# Fitting a nanobody to the basic face of V.NaeI

An arginine projects from a helix of V.NaeI (vsr), a type II nicking enzyme from Lentzea aerocolonigenes, and the starting nanobody surrounds it with tyrosines and aspartates. Every complex here is a computed model, and every binding outcome is predicted rather than measured.

Target: MSDKSSRAAARARAHASGTYPAPLNAGRSRNMQANRRSGTKPEAALRSALFKLGYRYRKDFLLRLGDGVKVKPDIVFTARKVAVFIDGCFWHVCPDHGRQPTTNEWYWSPKLRRNVERDRTVNQSLTNAGWRVLRVWEHEELQDAVAAVVDTLHHLEHGFDTSAED

Starting binder: DVQLVESGGGLVQAGGSLRLSCAASGFTFSDYYMYWGRQAPGKGREWVSDISGSGGDTYYASSVKGRFTISRDNAKNTLYLQMNNLKPEDTALYYCAKDVYYDSSGYSDYWGQGTQVTVSS

Backbone model:
């Protein structure tokens, strides 16, 4: 009971930060985690879907940011300065599936804390350098992740942030 | 090839101080969190302290907070642990480690061989 309430609050906070998109709830779509059963990694599924829609991007593109911060986003749109990360639920402690390990806590507890801190630092450094950062959980529906990327690119192409909706 | 070489251990009386050093090579030192861990005889391993690549963020286990200070000199590729007010329960093999940011690769952290600290009562 309280665990579900705590996760709901954490999910709302993650959404409110503007980093993680809200679910579309637009009907059924393939879950990026479901592609793991087929042997397809979540990032490969998202990349393939975007490529089929005509988008072109870089993978394995190293971004060097100020203060020694370096990162390889899962998908990079260099001209538009959009960096997309697909975050593993365990490694990045997602609100729905993140859990504190019970084995080898001496190693995992501080490591997971450092990963979360680095996520925050990377987001800030990218933003400070003029990048739009989009993080998508591996458990998100593929259709939702695609829509989030497309929406981000669409707003940048039209030169407006959010205010001129028809 | 990553190398981490600890030094500065030894025998010290309770209440005394030691400064551990870890010489790092084979990677861009300032890009990585570094940490100290320890293992007492017959006991499990314990995380002690970590520090961000820039040195701006430091964290400590509750058992050492206020007594130990982690620092780094990125120009010398060296990690430090200043240990003050040492207690017999601080007796352990101390090792430094390079943290690997786990984003998609699954790489494990790299550990040094360690340096022995023995605190006599």
């Amino acid at each position: 009971m309280s665990d579900k309430s705590s996760r709901a609050a954490a999910r709302a906070r993650a959404h409110a930060s503007g980093t993680y998109p809200a679910p579309l709830n637009a009907g059924r779509s393939r879950n990026m985690q479901a592609n793991r059963r087929s042997g397809t990694k979540p990032e490969a599924a998202l990349r393939s879907a975007l490529f089929k829609l005509g988008y072109r991007y870089r993978k394995d593109f190293l971004l060097r940011l100020g203060d020694g911060v370096k990162v390889k986003p899962d998908i990079v749109f260099t001209a538009r300065k959009v960096a997309v990360f697909i975050d593993g639920c365990f490694w990045h402690v997602c609100p729905d599936h993140g859990r504190q390990p019970t084995t080898n806590e001496w190693y995992w507890s501080p490591k997971l804390r450092r990963n979360v801190e680095r996520d925050r630092t990377v987001n800030q450094s990218l933003t400070n350098a003029g990048w739009r950062v989009l993080r998508v959980w591996e458990h998100e529906e593929l259709q939702d992740a695609v829509a989030a990327v497309v929406d981000t690119l669409h707003h940048l192409e039209h030169g407006f942030d959010t205010s001129a909706e028809d | 090839d990553v190398q981490l070489v600890e030094s500065g251990g030894g025998l010290v009386q309770a209440g005394g101080s030691l400064r551990l050093s870890c010489a790092a090579s084979g990677f861009t030192f300032s890009d990585y969190y570094m940490y100290w861990g320890r293992q007492a005889p017959g006991k499990g391993r314990e995380w002690v302290s970590d520090i961000s690549g820039s040195g701006g963020d430091t964290y400590y286990a509750s058992s050492v907070k206020g007594r130990f200070t982690i620092s780094r000199d990125n120009a010398k590729n060296t990690l430090y642990l200043q240990m003050n007010n040492l207690k017999p329960e601080d007796t352990a093999l101390y090792y430094c480690a390079k943290d690997v940011y786990y984003d998609s690769s699954g790489y494990s952290d790299y550990w040094g061989q360690g340096t022995q600290v023995t605190v006599s009562s």

That arginine is the target's Arg114, flanked by Lys111, Arg113 and Arg118. Numbering is sequential along each chain, following no antibody scheme. Each candidate makes swaps in the template, the best design so far, and is compared with it.

## CDR2 and CDR3 along the helix

D57N+V100E+S108E changes Val100, whose backbone hydrogen-bonds to target Lys111, and two residues without lasting contacts. With these swaps, the modelled complex seems about as tightly bound, so the template stays. Glu100 keeps the backbone bond and Glu108 reaches target Tyr20, but the binder shifts and its Asp99 loses a salt bridge to target Arg118. Gains and losses may cancel.

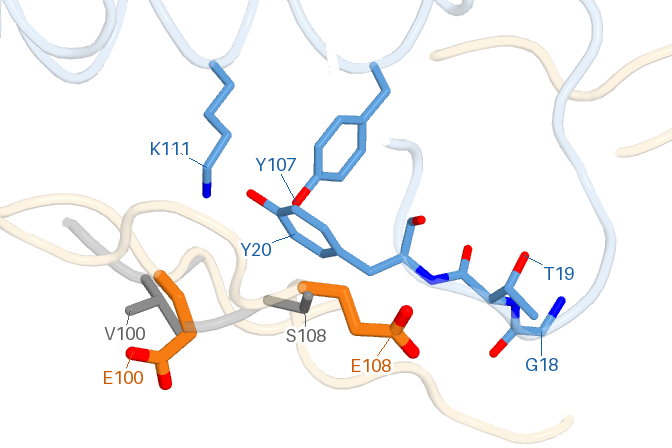
S108E and V100E near target Tyr20, Tyr107 and Lys111, with old side chains gray, new ones orange and target residues blue. Each close-up shows one of several predicted models, with close polar atoms joined by dashes; the description keeps to bonds found in a majority of the models.

D50E+D57S+S108E lengthens Asp50, which forms salt bridges with target Arg113 and Arg114; Asp57 and Ser108 have no steady partners. If these swaps are introduced, binding is predicted to weaken. The binder can no longer be placed reliably. Glutamate may be too long to fit against the arginines, though that swap is not isolated.

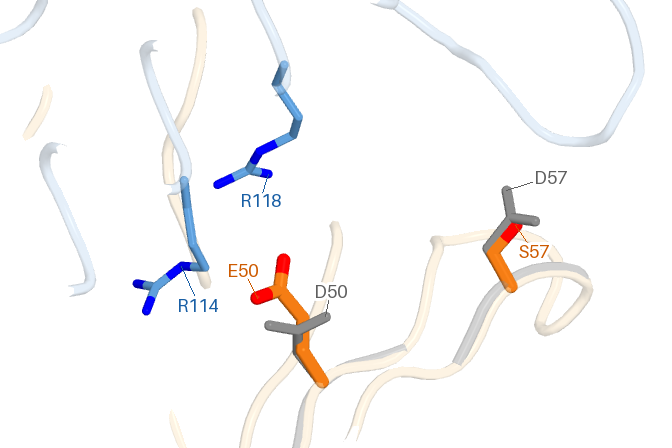
D50E and D57S with target Arg114 and Arg118.

D57S+A97V+S108E replaces three residues that make no stable contact. The binder bearing them is predicted to stick slightly better, and becomes the template. Ser57 hydrogen-bonds to target Glu117, Glu108 rests against target Tyr20, and Val97 finds no partner. Removing a negative charge near Glu117 plausibly helps, but the credit belongs to the set.

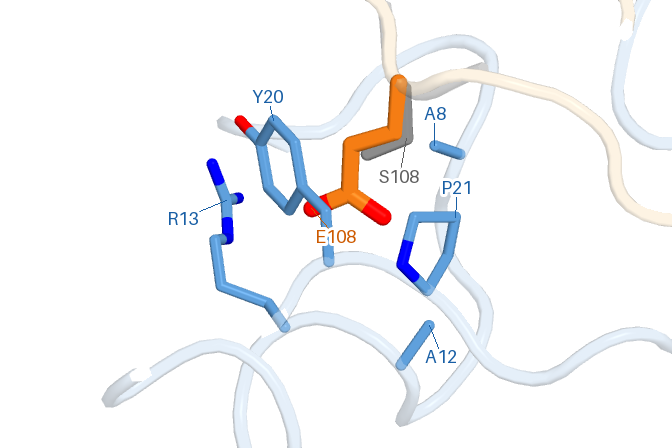
S108E with target Arg13, Tyr20 and Pro21.

## CDR1 and the reach of CDR3

D31E+V100T+E108D alters Asp31, paired with target Lys70; Val100, bonded through its backbone to target Lys111; and Glu108, lying against target Tyr20. The short version of the prediction: likely no change. Glu31 keeps the salt bridge, Thr100 bonds to Lys111, and Asp108 pairs with target Arg30. Binder Tyr101 loses its hold on target Asn115 and Asp119, perhaps offsetting the gains.

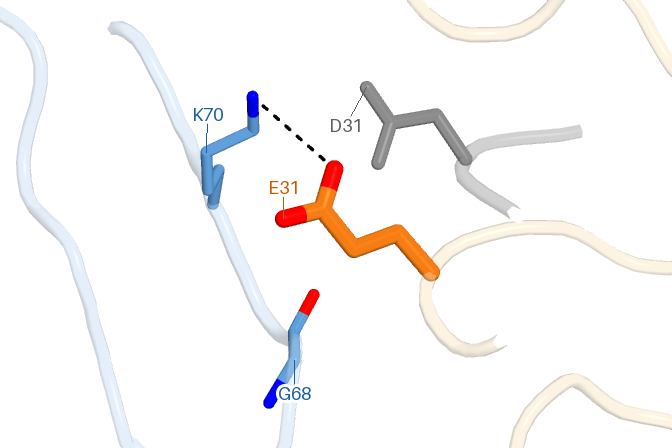
D31E with target Gly68 and Lys70.

S105D+Y107D+E108L+D109F rewrites much of CDR3. Binder Ser105 and Tyr107 are unengaged, Glu108 touches target Tyr20, and Asp109 holds the target's own Tyr107 and Lys111. With these swaps, the modelled complex seems more loosely bound. The binder docks differently, pairing Asp105 with target Arg30 and Asp107 with target Arg118. Phenylalanine cannot replace the salt bridge from Asp109, which may have anchored the original arrangement.

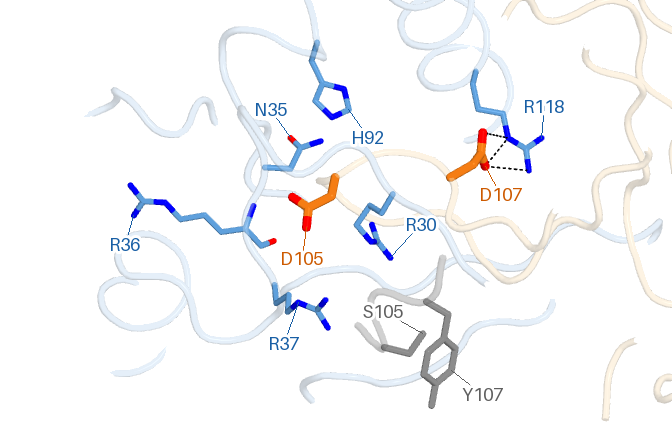
S105D and Y107D with target Arg30, Asn35 and Arg118.

D31E+V100T+Y102W revisits the partners of target Lys70 and Lys111 and enlarges Tyr102, which nestles against target Trp91, Trp108 and Lys111. If these swaps are introduced, binding is expected to stay about the same. Glu31 and Thr100 preserve the lysine contacts, while Trp102 retains only Trp91. The bigger ring apparently buys no extra packing.

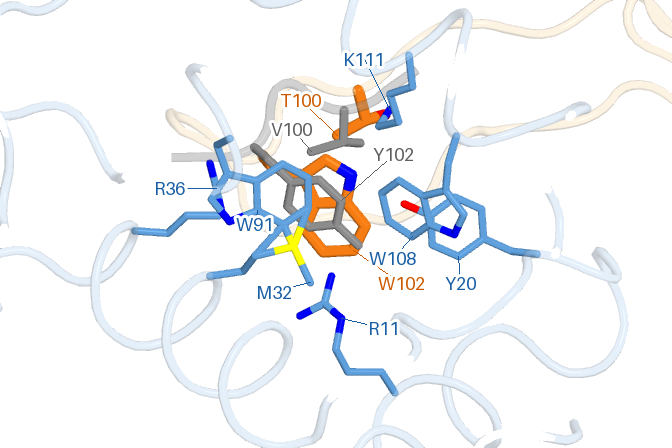
Y102W and V100T with target Trp91, Trp108 and Lys111.

## Between the helix and the Lys70 strand

D31E+S54R+V100T combines the same swaps opposite target Lys70 and Lys111 with a change at Ser54, which has no regular partner. This binder is predicted to stick about as well as the template. Arg54 hydrogen-bonds to the backbone of target Asp67. Such a bond from a flexible side chain may barely repay the cost of holding it still.

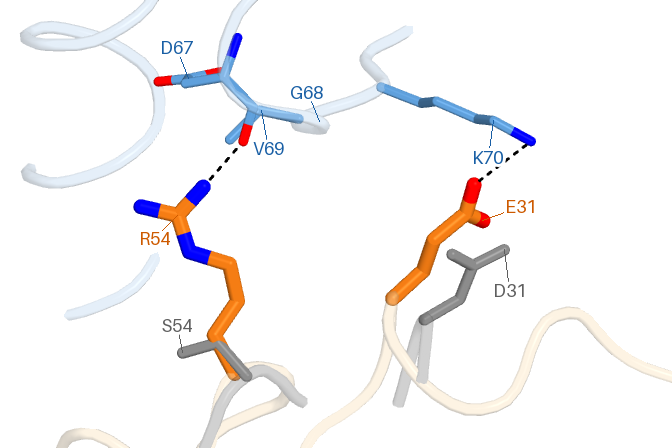
D31E and S54R with target Asp67 through Lys70.

D31E+S57R+Y101H changes the partners of target Lys70 and Glu117, along with Tyr101, which contacts target Asn115, Arg118 and Asp119. In short, predicted binding is likely unchanged. Arg57 forms a salt bridge with Glu117, while the shorter His101 holds Arg118 but lets go of Asn115 and Asp119. One change may pay for the other.

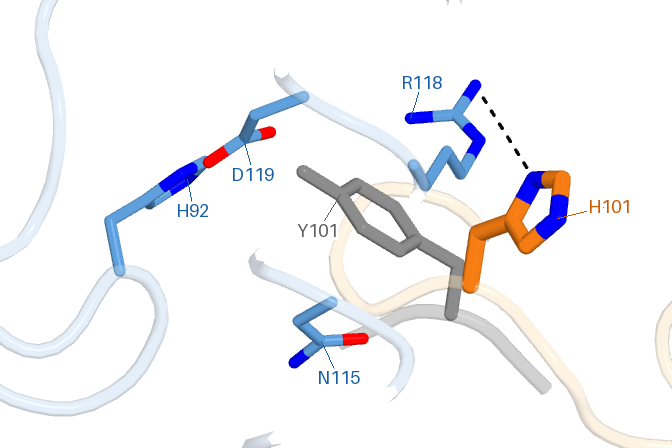
Y101H with target His92, Asn115, Arg118 and Asp119.

D31E+G53Y+V100T+Y110V again changes the partners of target Lys70 and Lys111, gives the unengaged Gly53 a side chain, and trims Tyr110, which only grazes target Arg7. With these swaps, the modelled complex seems more tightly bound, and all four enter the template. Tyr53 lies against target Gly68, Val69 and Arg118, and Glu31 pairs with target Arg64 as well as Lys70. Val110 has no steady contact. D31E and V100T brought no gain in earlier sets, so a ring spanning the gap between strand and helix is an attractive explanation, though G53Y is not tested alone.

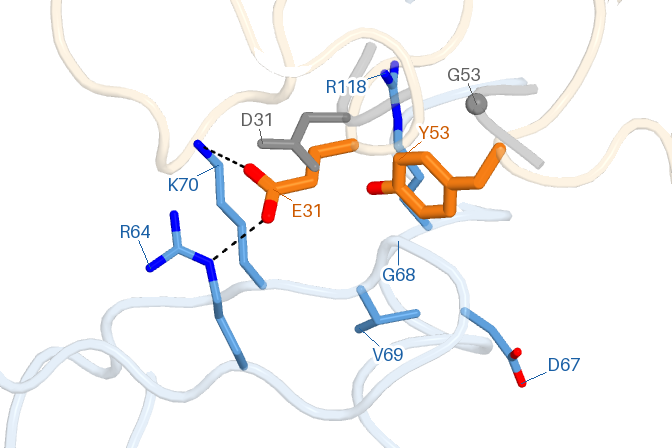
D31E and G53Y with target Arg64, Gly68, Val69, Lys70 and Arg118.

## The flank and base of CDR3

Y107E+E108I replaces binder Tyr107 and Glu108, neither steadily engaged in this template. If the pair is introduced, binding is predicted to stay about the same. Glu107 forms a salt bridge with target Lys70, and Ile108 meets target Ala10 and Ala14. These contacts do not explain the lack of gain.

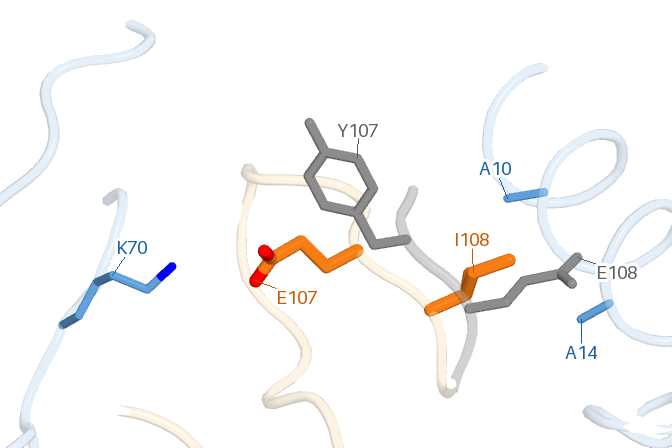
E108I and Y107E with target Ala10, Ala14 and Lys70.

Y107E+E108M changes the same two free residues. The binder bearing this pair is expected to stick about as well as the template. Met108 lies along target Gly18, Thr19 and Tyr20, while the backbone of Glu107 bonds to Tyr20. Contacts with this N-terminal stretch may be worth little.

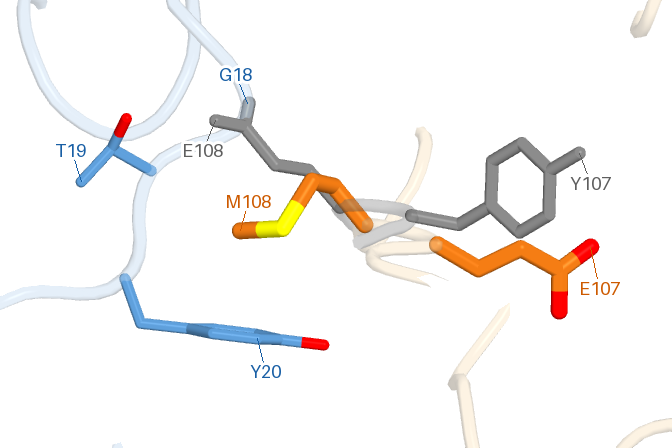
E108M and Y107E with target Gly18, Thr19 and Tyr20.

T100Y+D109E enlarges two partners of target Lys111: Thr100 bonds to it through the backbone, and Asp109 pairs with its charge while also holding target Tyr107. The short version of the prediction: likely far worse binding. No dependable docking emerges, so there are no new contacts to interpret. Crowding around Lys111 is plausible, since position 100 accepts the less bulky valine, threonine and glutamate, but either swap could be responsible.

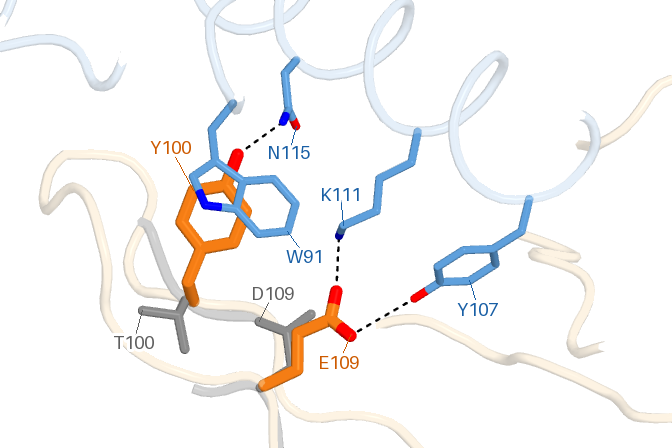
D109E and T100Y with target Trp91, Tyr107, Lys111 and Asn115.

## The rim of the site

Y53W+Y107T+V110Y enlarges the ring lying on target Gly68, Val69 and Arg118, and changes two uninvolved CDR3 residues. With these swaps, the modelled complex seems just about as tightly bound. Trp53 keeps those partners and adds target Thr121, while Thr107 and Tyr110 remain unengaged. Tyrosine probably covers the useful surface already.

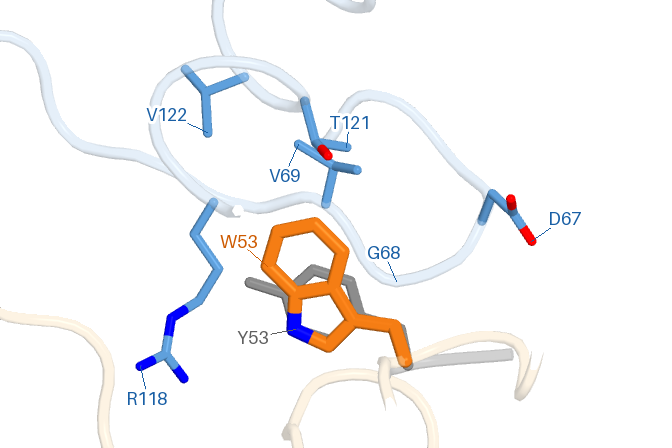
Y53W with target Gly68, Val69, Arg118 and Thr121.

Y107E alone replaces binder Tyr107, which has no lasting contact. If it is introduced, binding is predicted to improve slightly, and this candidate becomes the template. Glu107 pairs with target Lys70, and binder Thr100 gains a further hydrogen bond to target Lys111. Here the swap is isolated, and charge pairing is the likely reason. The benefit is fragile, having failed to appear alongside E108I or E108M.

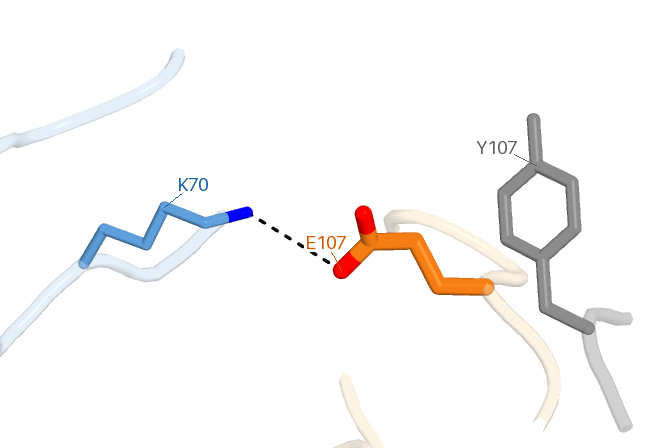
Y107E with target Lys70.

E108F+V110Y puts rings at two positions without steady partners. The binder bearing them probably sticks worse than the template, according to the prediction. Phe108 meets target Arg11, Tyr20 and Ala26, and Tyr110 meets target Ala14. Meanwhile, binder Tyr32 and Tyr33 lose their hydrogen bonds to target Lys70 and Glu117, respectively. Reaching toward the N-terminal stretch may disturb CDR1.

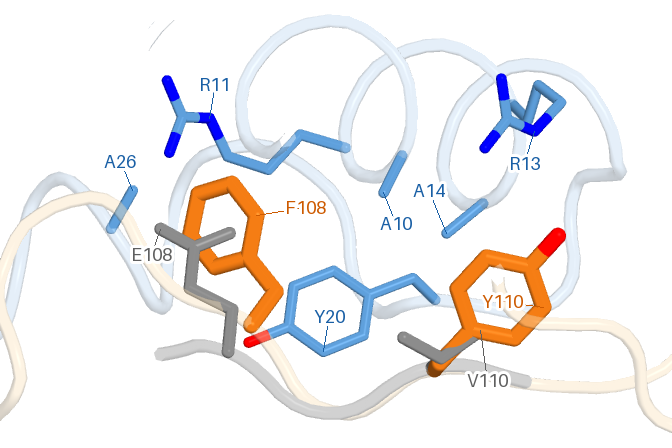
E108F and V110Y with target Arg11, Ala14, Tyr20 and Ala26.

## The whole interface

The best design carries D31E+G53Y+D57S+A97V+V100T+Y107E+S108E+Y110V. It is predicted to bind far better than the starting nanobody, with moderate confidence in the modelled interface.

Final binder: DVQLVESGGGLVQAGGSLRLSCAASGFTFSEYYMYWGRQAPGKGREWVSDISYSGGSTYYASSVKGRFTISRDNAKNTLYLQMNNLKPEDTALYYCVKDTYYDSSGEEDVWGQGTQVTVSS

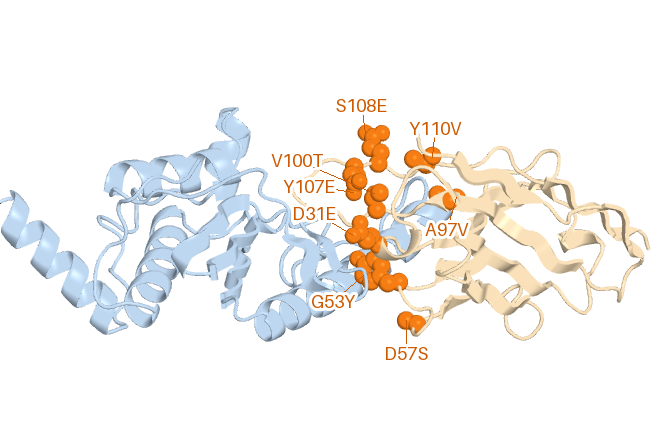
The final complex, with the target pale blue, the binder pale orange and side chains that differ from the start as orange spheres.

The predictions favor short acidic side chains against the target's basic helix: binder Asp50 for Arg113 and Arg114, Asp99 for Lys111, Arg114 and Arg118, and Asp109 for Lys111. Glutamates suit binder positions 31 and 107, reaching target Arg64 and Lys70, while a hydrogen-bond donor such as Ser57 suits target Glu117.

Around these charges, the models favor aromatic packing. Binder Tyr33 and Tyr35 flank target Arg114, tyrosine or tryptophan at 53 spans target Val69 and Arg118, and Tyr101 and Tyr102 cover the target from Asp119 across to Trp91. In the binder's framework, Trp47 rests on target Pro110, and Arg45 and Trp111 on target Trp106.

The predictions discourage lengthening Asp50, replacing Asp109, or placing a ring at 100 or 108, although each warning comes from combined swaps. Extra contacts with the target's N-terminal stretch bring no dependable predicted gain, so preserving the fit along the helix comes first.